# Fitting an antibody to a helical site on holo-[acyl-carrier-protein] synthase

A surface that mixes charged and nonpolar side chains poses a chemical problem: a binder must cover the oily groups without stripping water from charges that it cannot pair. This site on holo-[acyl-carrier-protein] synthase from Buchnera aphidicola subsp. Acyrthosiphon pisum presented such a mixture across its helices and connecting loops.

Target sequence: MSIIGIGIDFVEILRIKNIFLKYGDKFARKILSTEEWKKYILIDDSISFLAKKFVAKEAASKALGTGINHQITFNQLEFYKNKSGKPKLRFLKHALKKSKEIQCKSIHVSISDQKLYAYALVILEN

Starting antibody Fv: VH: QITLKESGPTLVKPTQTLTLTCTFSGFSLTKSSERVSWIRQPPGKALEWLASINGENVKYYNPSLKSRLTVTKDTSKNQVVLTMTNMDPVDTATYYCARSLTYLILYWGQGTLVTVSS VL: DIQMTQSPSSLSTSVGDRVTITCRASQDINTLLAWYQQKPGKAPKLLIYDASKLQSGVASRFSGSGSGTDFTFTISSLQPEDVATYFCQQIDTSYLTFGQGTKLEIK

The predicted pose of the binder on its target:
């Protein structure tokens, strides 16, 4: 067992708010997976939700070694919580293919926010 | 405890501009997920969405009517205002304002019938 | 935009009967569909969201099912107070669209 990727990122929540003010739901639709979109529709604080998803997906893309690009897009990096409330990551489509190429077998996620910033750490192991 | 009420003219002549006010209580329209939407129903026809505005002042318009519509809000008065230009008899409808969580409409106003005729 | 096709347009049945109304979306909307009841002279009222979740305070005889493009609304045992028009609404996109409605009457 070894670490094959690490990604960390931070985002100002105000930056996410300003993007949302310009693009509205088009921004959310671009960064969210289908299952995350269902939760977004019903959530009370959409800016905080989007900020946490955005920063987590940036961190995940760094851990994969690709960043966000034409093949590895935000909506392929699906975050959810298990029954105990622990954040988890599932790769979809091209991101899934890339995770198999690097032989990723386990994924560790930590996501946090304060009033001004959201933070995420993603660790991939084989 | 959440209420919305539409007010404005009930009779408008062709070519005139319609201005409707939605006065609401029980929420303050300050969050990005909160929206007030304007929806109309012509007699005997399906509901048609016109415009929405959220707590962050992001505005959404029906593309087929966008050139005729303006939506604004006054948070201090708990009001949302719809303006629709160049009214025509086909615009005769009951006009509703409604409060939604993103796209899900939770509460509707009673509606106001607006008749457009000479 | 997403077209919503609702059927039937009207329905007349007896107290105690099972009522079924269908709604079809022109594209896959997952479970992002709501059902509303509008009694004569009244504002619409939310009954069901996310295809099958019952809104608080709504009688258990109302239910919904479906996913993708085909959705069903059911009243298990029709009551006199259920005389109304029923509408579906997709909640997947910012261009809000509605079914044409089903007028429900008692024989």
């Amino acid at each position: 067992m070894s670490i094959i990727g690490i990604g960390i990122d931070f985002v100002e929540i105000l930056r996410i708010k300003n993007i949302f003010l310009k693009y509205g739901d088009k921004f959310a639709r671009k960064i969210l997976s289908t299952e995350e979109w269902k939760k977004y529709i019903l959530i009370d604080d959409s800016i905080s939700f989007l900020a946490k998803k955005f920063v987590a997906k940036e961190a995940a893309s760094k851990a994969l070694g690709t960043g966000i690009n034409h093949q590895i897009t935000f909506n392929q990096l699906e975050f959810y919580k298990n029954k105990s409330g622990k954040p988890k990551l599932r790769f979809l489509k091209h991101a899934l293919k890339k995770s198999k190429e690097i032989q990723c077998k386990s994924i560790h996620v930590s996501i946090s926010d304060q009033k001004l910033y959201a933070y995420a750490l993603v660790i991939l192991e084989n | 405890q959440i209420t919305l009420k539409e007010s404005g003219p009930t009779l408008v002549k062709p070519t005139q501009t319609l201005t409707l006010t939605c006065t609401f209580s029980g929420f303050s329209l300050t969050k990005s997920s909160e929206r007030v939407s304007w929806i109309r129903q012509p007699p005997g026809k399906a509901l048609e969405w016109l415009a929405s505005i959220n707590g962050e002042n992001v505005k959404y318009y029906n593309p087929s009517l966008k050139s005729r519509l303006t939506v604004t809000k006054d948070t201090s008065k708990n009001q949302v205002v719809l303006t629709m230009t160049n009214m025509d008899p086909v615009d005769t409808a009951t006009y509703y304002c409604a409060r939604s969580l993103t796209y899900l409409i939770l509460y509707w106003g009673q509606g106001t019938l607006v008749t457009v005729s000479s | 935009d997403i077209q919503m096709t609702q059927s039937p347009s009207s329905l007349s049945t007896s107290v105690g009967d099972r009522v079924t109304i269908t709604c079809r979306a022109s594209q896959d909307i997952n479970t992002l569909l709501a059902w509303y009841q509008q009694k004569p002279g009244k504002a619409p009222k939310l009954l069901i969201y996310d295809a099958s979740k019952l809104q608080s305070g709504v009688a258990s005889r109302f239910s919904g099912s479906g996913s993708g493009t085909d959705f069903t609304f059911t009243i298990s045992s029709l009551q006199p107070e259920d005389v109304a028009t029923y509408f579906c609404q997709q909640i997947d996109t910012s261009y809000l669209t509605f079914g044409q409605g089903t007028k429900l009457e008692i024989k």

The structures and binding effects described here were plausible predictions, never measurements. Each variant was compared with the parent, meaning the best design up to that point. Antibody residues are labelled heavy or light, unlabelled residues belong to the target, and numbering runs sequentially along each chain.

## The first two heavy loops

The first variant combined heavy S to G at position 33 with heavy E to L at position 56, and it ranked better than the start. In CDR-H1, heavy S33 had rested against the target's loop residue D44 and hydrogen-bonded to its backbone. Glycine used its own backbone to bond with the D44 backbone and with S46, while neighbouring heavy S32 gained bonds to the backbones of S46 and I47.

In CDR-H2, heavy E56 had formed a salt bridge with K17 and touched L21. Leucine gave up the charge pair and lay against K17, L21 and I47. Either a closer backbone fit or better nonpolar coverage could have helped, and both swaps were carried forward.

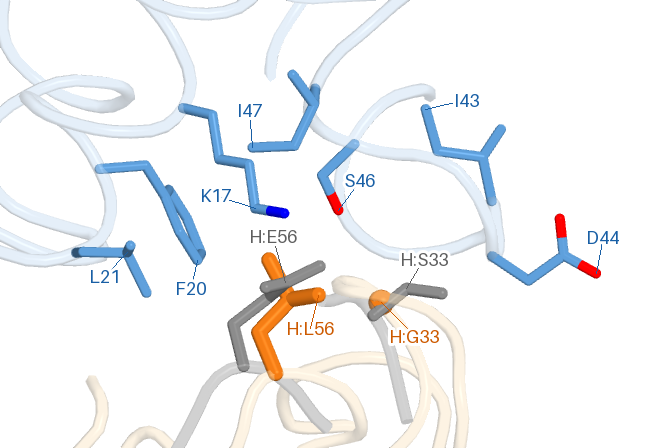
Heavy S to G at position 33 and E to L at position 56 near K17, L21, D44, S46 and I47, with old side chains gray, new ones orange and target residues blue. Only one of the repeated predictions is pictured each time, with dashes for its possible hydrogen bonds; only those that persist from model to model count as bonds in the text.

## CDR-H2 and the light loops

Four swaps came next: heavy V to Y at position 58, heavy Y to L at position 60, light L to R at position 32 and light I to F at position 91. This variant ranked far worse. Heavy Y58 reached L21 and G24, where valine had only grazed L21, but heavy L60 lost the tyrosine's faint contact with F20 and D25. Light F91 still met I41. Light R32 kept the leucine's contact with W37 but brought a positive charge close to R29, and light N30 and light T31 lost their hydrogen bonds to K38. Repulsion was a plausible cause, although no swap was isolated.

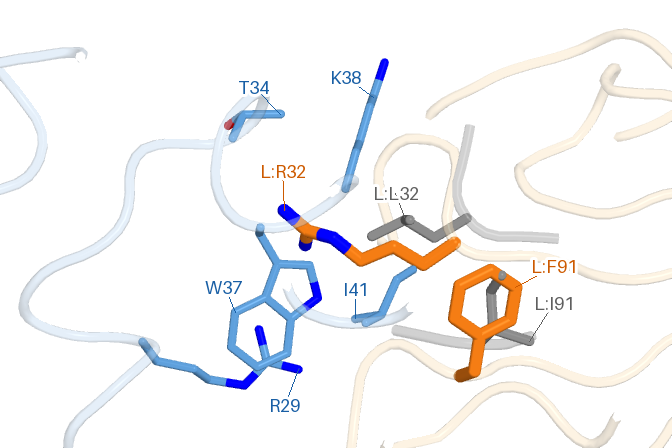
Light L to R at position 32 and I to F at position 91, with R29, W37, K38 and I41.

Light D to E at position 92, in CDR-L3, left the ranking about the same. Both acids formed a salt bridge with R29, and losing a backbone hydrogen bond to that residue had no evident cost. The parent was retained.

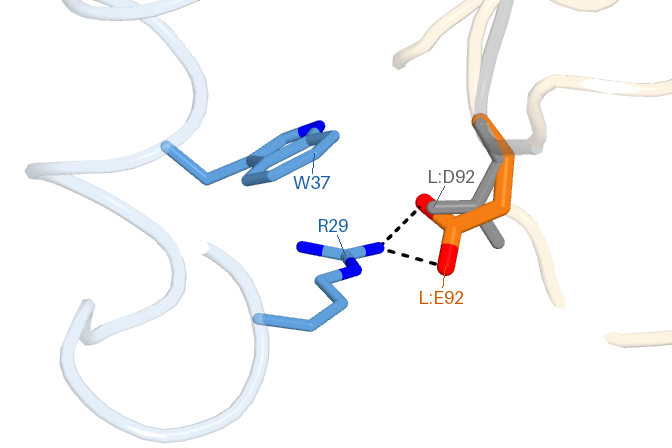
Light D to E at position 92 beside R29 and W37.

Heavy V to D at position 58 also ranked level with the parent and was not kept. Valine had grazed L21, and aspartate only brushed F20 and L21, so the position was probably exposed enough to tolerate a charge.

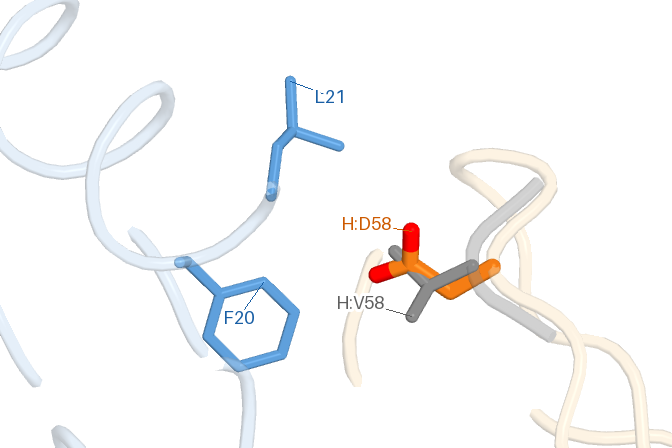
Heavy V to D at position 58 beside F20 and L21.

## Around D25, I41 and D44

The next variant carried four heavy swaps: G to S at position 33, E to R at position 34, L to E at position 56 and Y to R at position 103. It ranked worse. Heavy R34 turned a like-charge approach to D44 into a salt bridge, and heavy E56 paired again with K17. In CDR-H3, heavy R103 paired with D25 and touched I41, where tyrosine had hydrogen-bonded to D25 and touched W37.

However, the leucine's contacts with L21 and I47 vanished, as did the bonds from heavy S32 to the S46 and I47 backbones. The added charge pairs apparently could not offset what was lost.

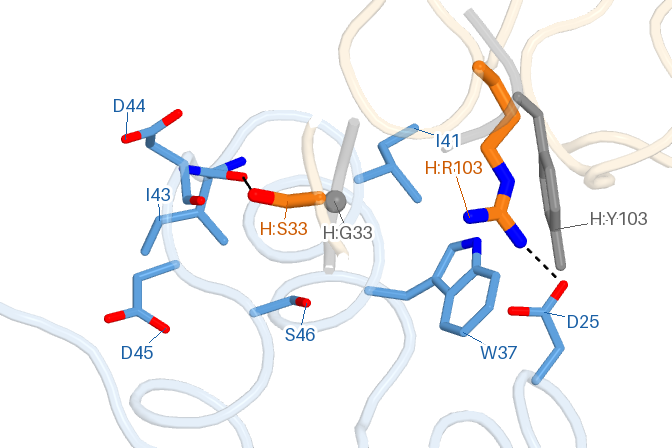
Heavy G to S at position 33 and Y to R at position 103, with D25, W37, I41, D44 and S46.

Heavy S to Y at position 32 and T to L at position 102, joined by light I to F at position 91 and D to N at position 92, ranked far worse. Heavy Y32 reached F20 and D25 but gave up the serine's hydrogen bonds to S46 and I47. Heavy L102 spread from I41 onto W37 and Y40, light F91 stayed on I41, and light N92 kept a backbone bond to R29 without the salt bridge. Added bulk or lost polar contacts could have been responsible.

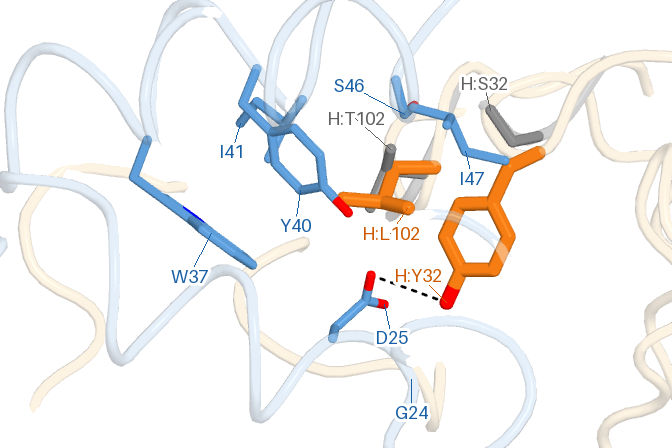
Heavy S to Y at position 32 and T to L at position 102, with D25, W37, Y40, I41, S46 and I47.

With light I to M at position 91, the ranking was essentially unchanged, and the parent stood. Methionine lay against I41 as isoleucine had, suggesting that this contact accepted more than one nonpolar shape.

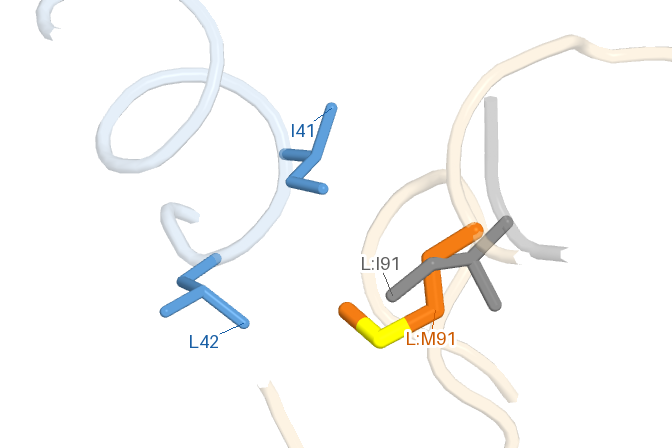
Light I to M at position 91 beside I41 and L42.

Another variant combined heavy K to S at position 31, G to S at position 33 and Y to R at position 103 with light I to L at position 91, and ranked worse. Heavy S31 lost the lysine's salt bridge to D44, and heavy S33 merely brushed D45 in place of the glycine's backbone bonds. Heavy R103 again paired with D25, while light L91 only skimmed I41 and L42. Heavy S32 also lost its bonds to S46 and I47, so a loosened CDR-H1 was a reasonable, though unisolated, explanation.

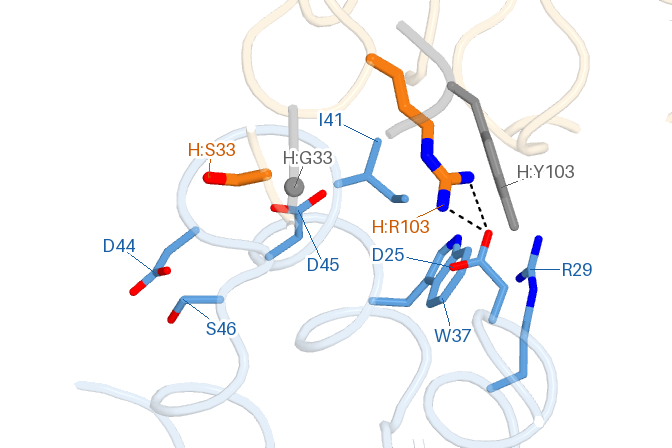
Heavy Y to R at position 103 and G to S at position 33, with D25, W37, I41, D44, D45 and S46.

Heavy R to K at position 35 and L to R at position 106, together with light I to L at position 91 and D to E at position 92, ranked better. Heavy K35 preserved the salt bridge to D25, and light E92 preserved the one to R29. Heavy R106 just reached L42, where leucine had made no steady contact. Light L91 stayed against I41 and added a backbone hydrogen bond to W37.

Elsewhere, heavy V58 gained contact with F20, heavy L101 with I43 and heavy T102 with Y40. The interface may have settled more closely as a whole, but no single swap could take the credit. All four entered the parent.

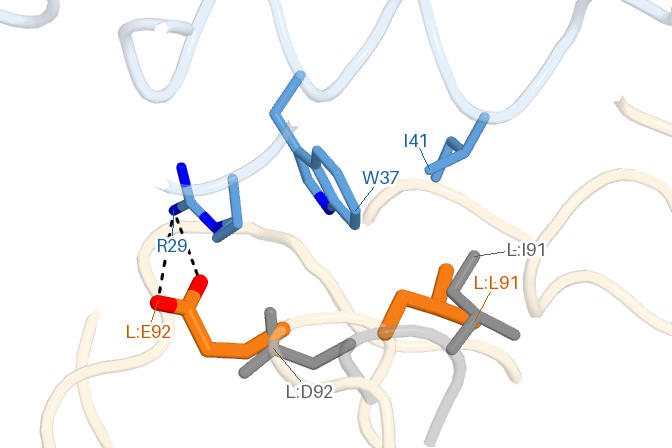
Light D to E at position 92 and I to L at position 91, with R29, W37 and I41.

Heavy E to V at position 34 ranked worse than this new parent. Valine made fuller contact with D44 than glutamate had, yet heavy G33 lost its bond to S46, heavy T102 left Y40 and light Y49 left L42. Removing an acid near another acid might seem helpful, but the branched replacement may have disturbed the adjacent backbone.

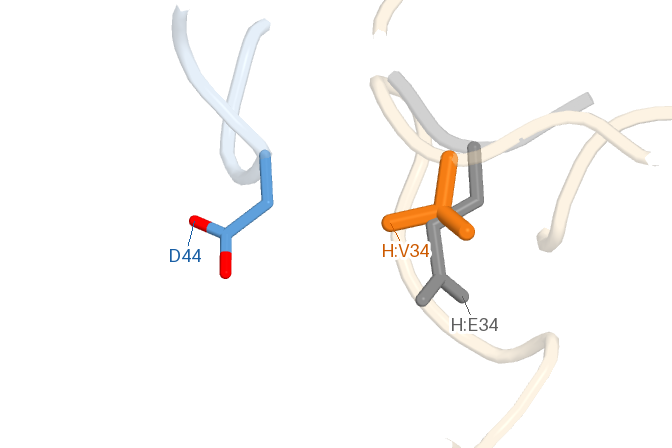
Heavy E to V at position 34 beside D44.

## The helical surface from F20 to I41

Pairing heavy V to I at position 58 with light E to Y at position 92 made no clear difference to the ranking, and the pair was not adopted. Heavy I58 added G24 to the valine's contacts with F20 and L21. Light Y92 replaced the salt bridge to R29 with packing and hydrogen bonds. Meanwhile heavy L56 lost contact with K17 and I47, so gains and losses may have cancelled.

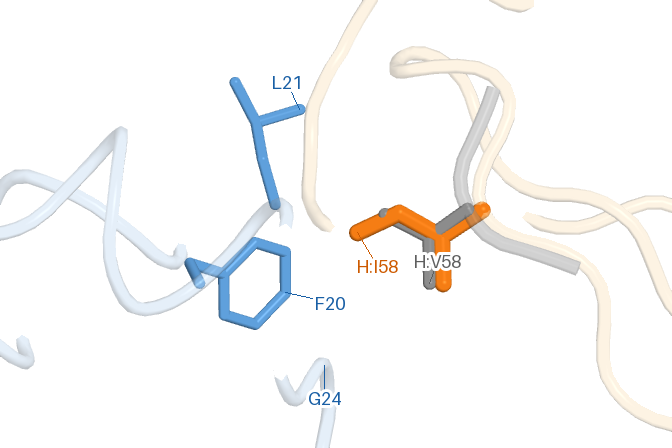
Heavy V to I at position 58 beside F20, L21 and G24.

On its own, heavy T to L at position 102 ranked far worse. Threonine already sat against W37, Y40 and I41, and leucine touched these and D25 as well. However, heavy G33 lost its bond to S46 and light Y49 lost L42. The larger side chain probably fitted poorly and shifted other parts of the antibody. It may also have contributed to the earlier result that included this swap.

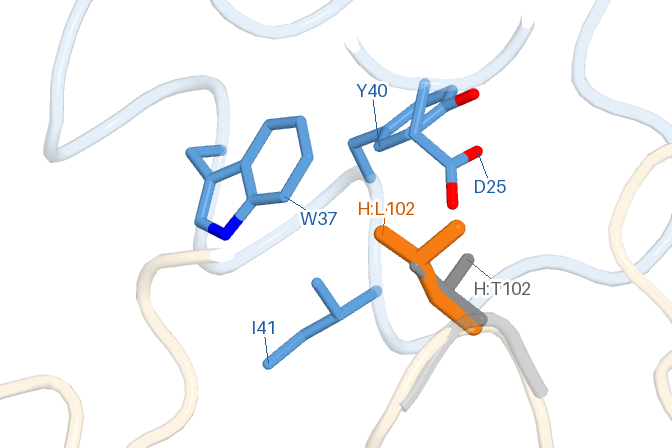
Heavy T to L at position 102 among D25, W37, Y40 and I41.

Light E to Y at position 92, now made alone, ranked better and was carried forward. The salt bridge to R29 gave way to a backbone hydrogen bond and close packing against that arginine. An aromatic ring can lie along an arginine side chain, which may have been worth more than a charge pair competing with water. The comparison also suggested that heavy I58 had masked the benefit earlier.

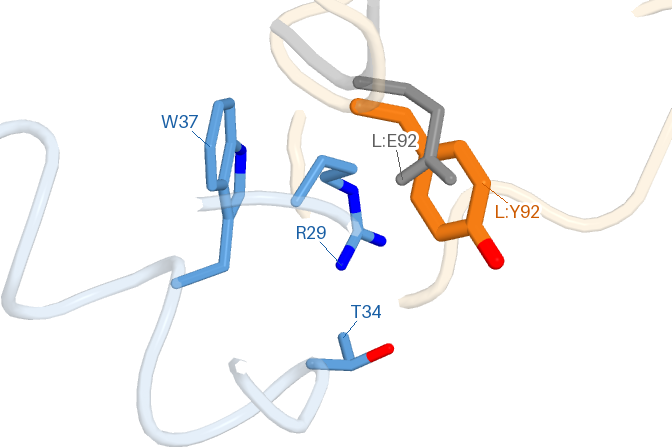
Light E to Y at position 92, with R29, T34 and W37.

## The neighbours of D44 and D25

Heavy E to V at position 34 was repeated in the parent carrying light Y92, and again ranked worse. This time both side chains only grazed D44. Although heavy S32 gained contacts with F20 and S46, the same losses recurred at heavy G33, heavy T102 and light Y49, supporting an indirect effect on the fit.

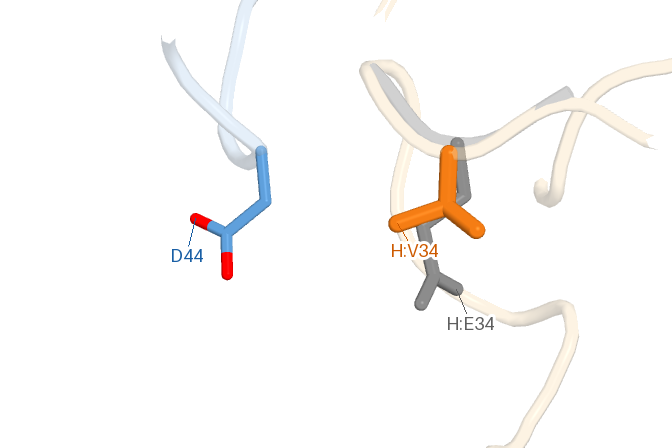
Heavy E to V at position 34, shown with D44.

The variant with heavy Y to V at position 103 ranked better and became the parent. Tyrosine had hydrogen-bonded to D25 and rested against D25 and W37, whereas valine scarcely reached I41. Heavy T102 gained contact with W37, and heavy S32 with F20. The valine's own contacts did not explain the result, though a smaller residue may have let its neighbours settle.

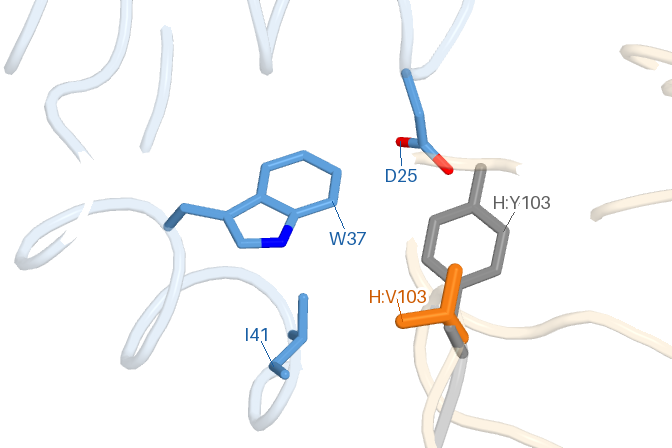
Heavy Y to V at position 103, with D25, W37 and I41.

Light S to N at position 94 ranked about the same as its parent. Both small polar side chains lay against D25, and serine was retained.

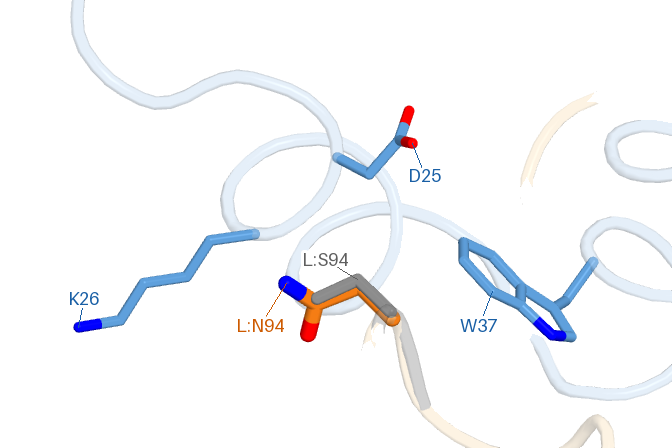
Light S to N at position 94, with D25, K26 and W37.

## The whole interface

The best design was the variant that introduced heavy V103, and it ranked far better than the start. It also carried heavy G33, K35, L56 and R106, along with light L91 and Y92.

Final sequence: VH: QITLKESGPTLVKPTQTLTLTCTFSGFSLTKSGEKVSWIRQPPGKALEWLASINGLNVKYYNPSLKSRLTVTKDTSKNQVVLTMTNMDPVDTATYYCARSLTVLIRYWGQGTLVTVSS VL: DIQMTQSPSSLSTSVGDRVTITCRASQDINTLLAWYQQKPGKAPKLLIYDASKLQSGVASRFSGSGSGTDFTFTISSLQPEDVATYFCQQLYTSYLTFGQGTKLEIK

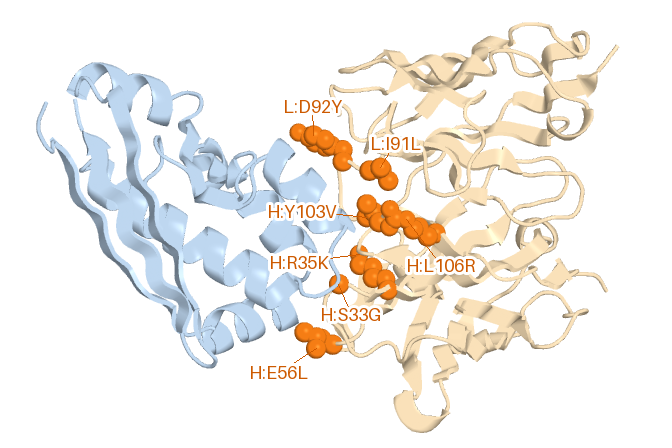
The final complex, with the target pale blue, the binder pale orange and side chains that differ from the start as orange spheres.

The predictions favored a close approach to the stretch from D44 to I47, with heavy K31 pairing with D44 and the small heavy S32 and G33 supplying hydrogen bonds. They favored nonpolar cover from heavy L56 and V58 over F20 and L21, and from heavy L101, light Y49 and light L91 along I41 to L42. Heavy K35 paired with D25, while light N30 and T31 hydrogen-bonded to K38. Many of these residues were never varied alone, so their individual worth remained uncertain.

Single swaps gave the clearest preferences: threonine over leucine at heavy 102, valine over tyrosine at heavy 103, glutamate over valine at heavy 34, and tyrosine over glutamate at light 92, against R29. Combined swaps argued more tentatively against bulk at heavy 32 and a positive charge at light 32. Overall, predicted binding favored side chains that let the loops fit together against the target, and disfavored extra contacts or salt bridges gained at the expense of that fit.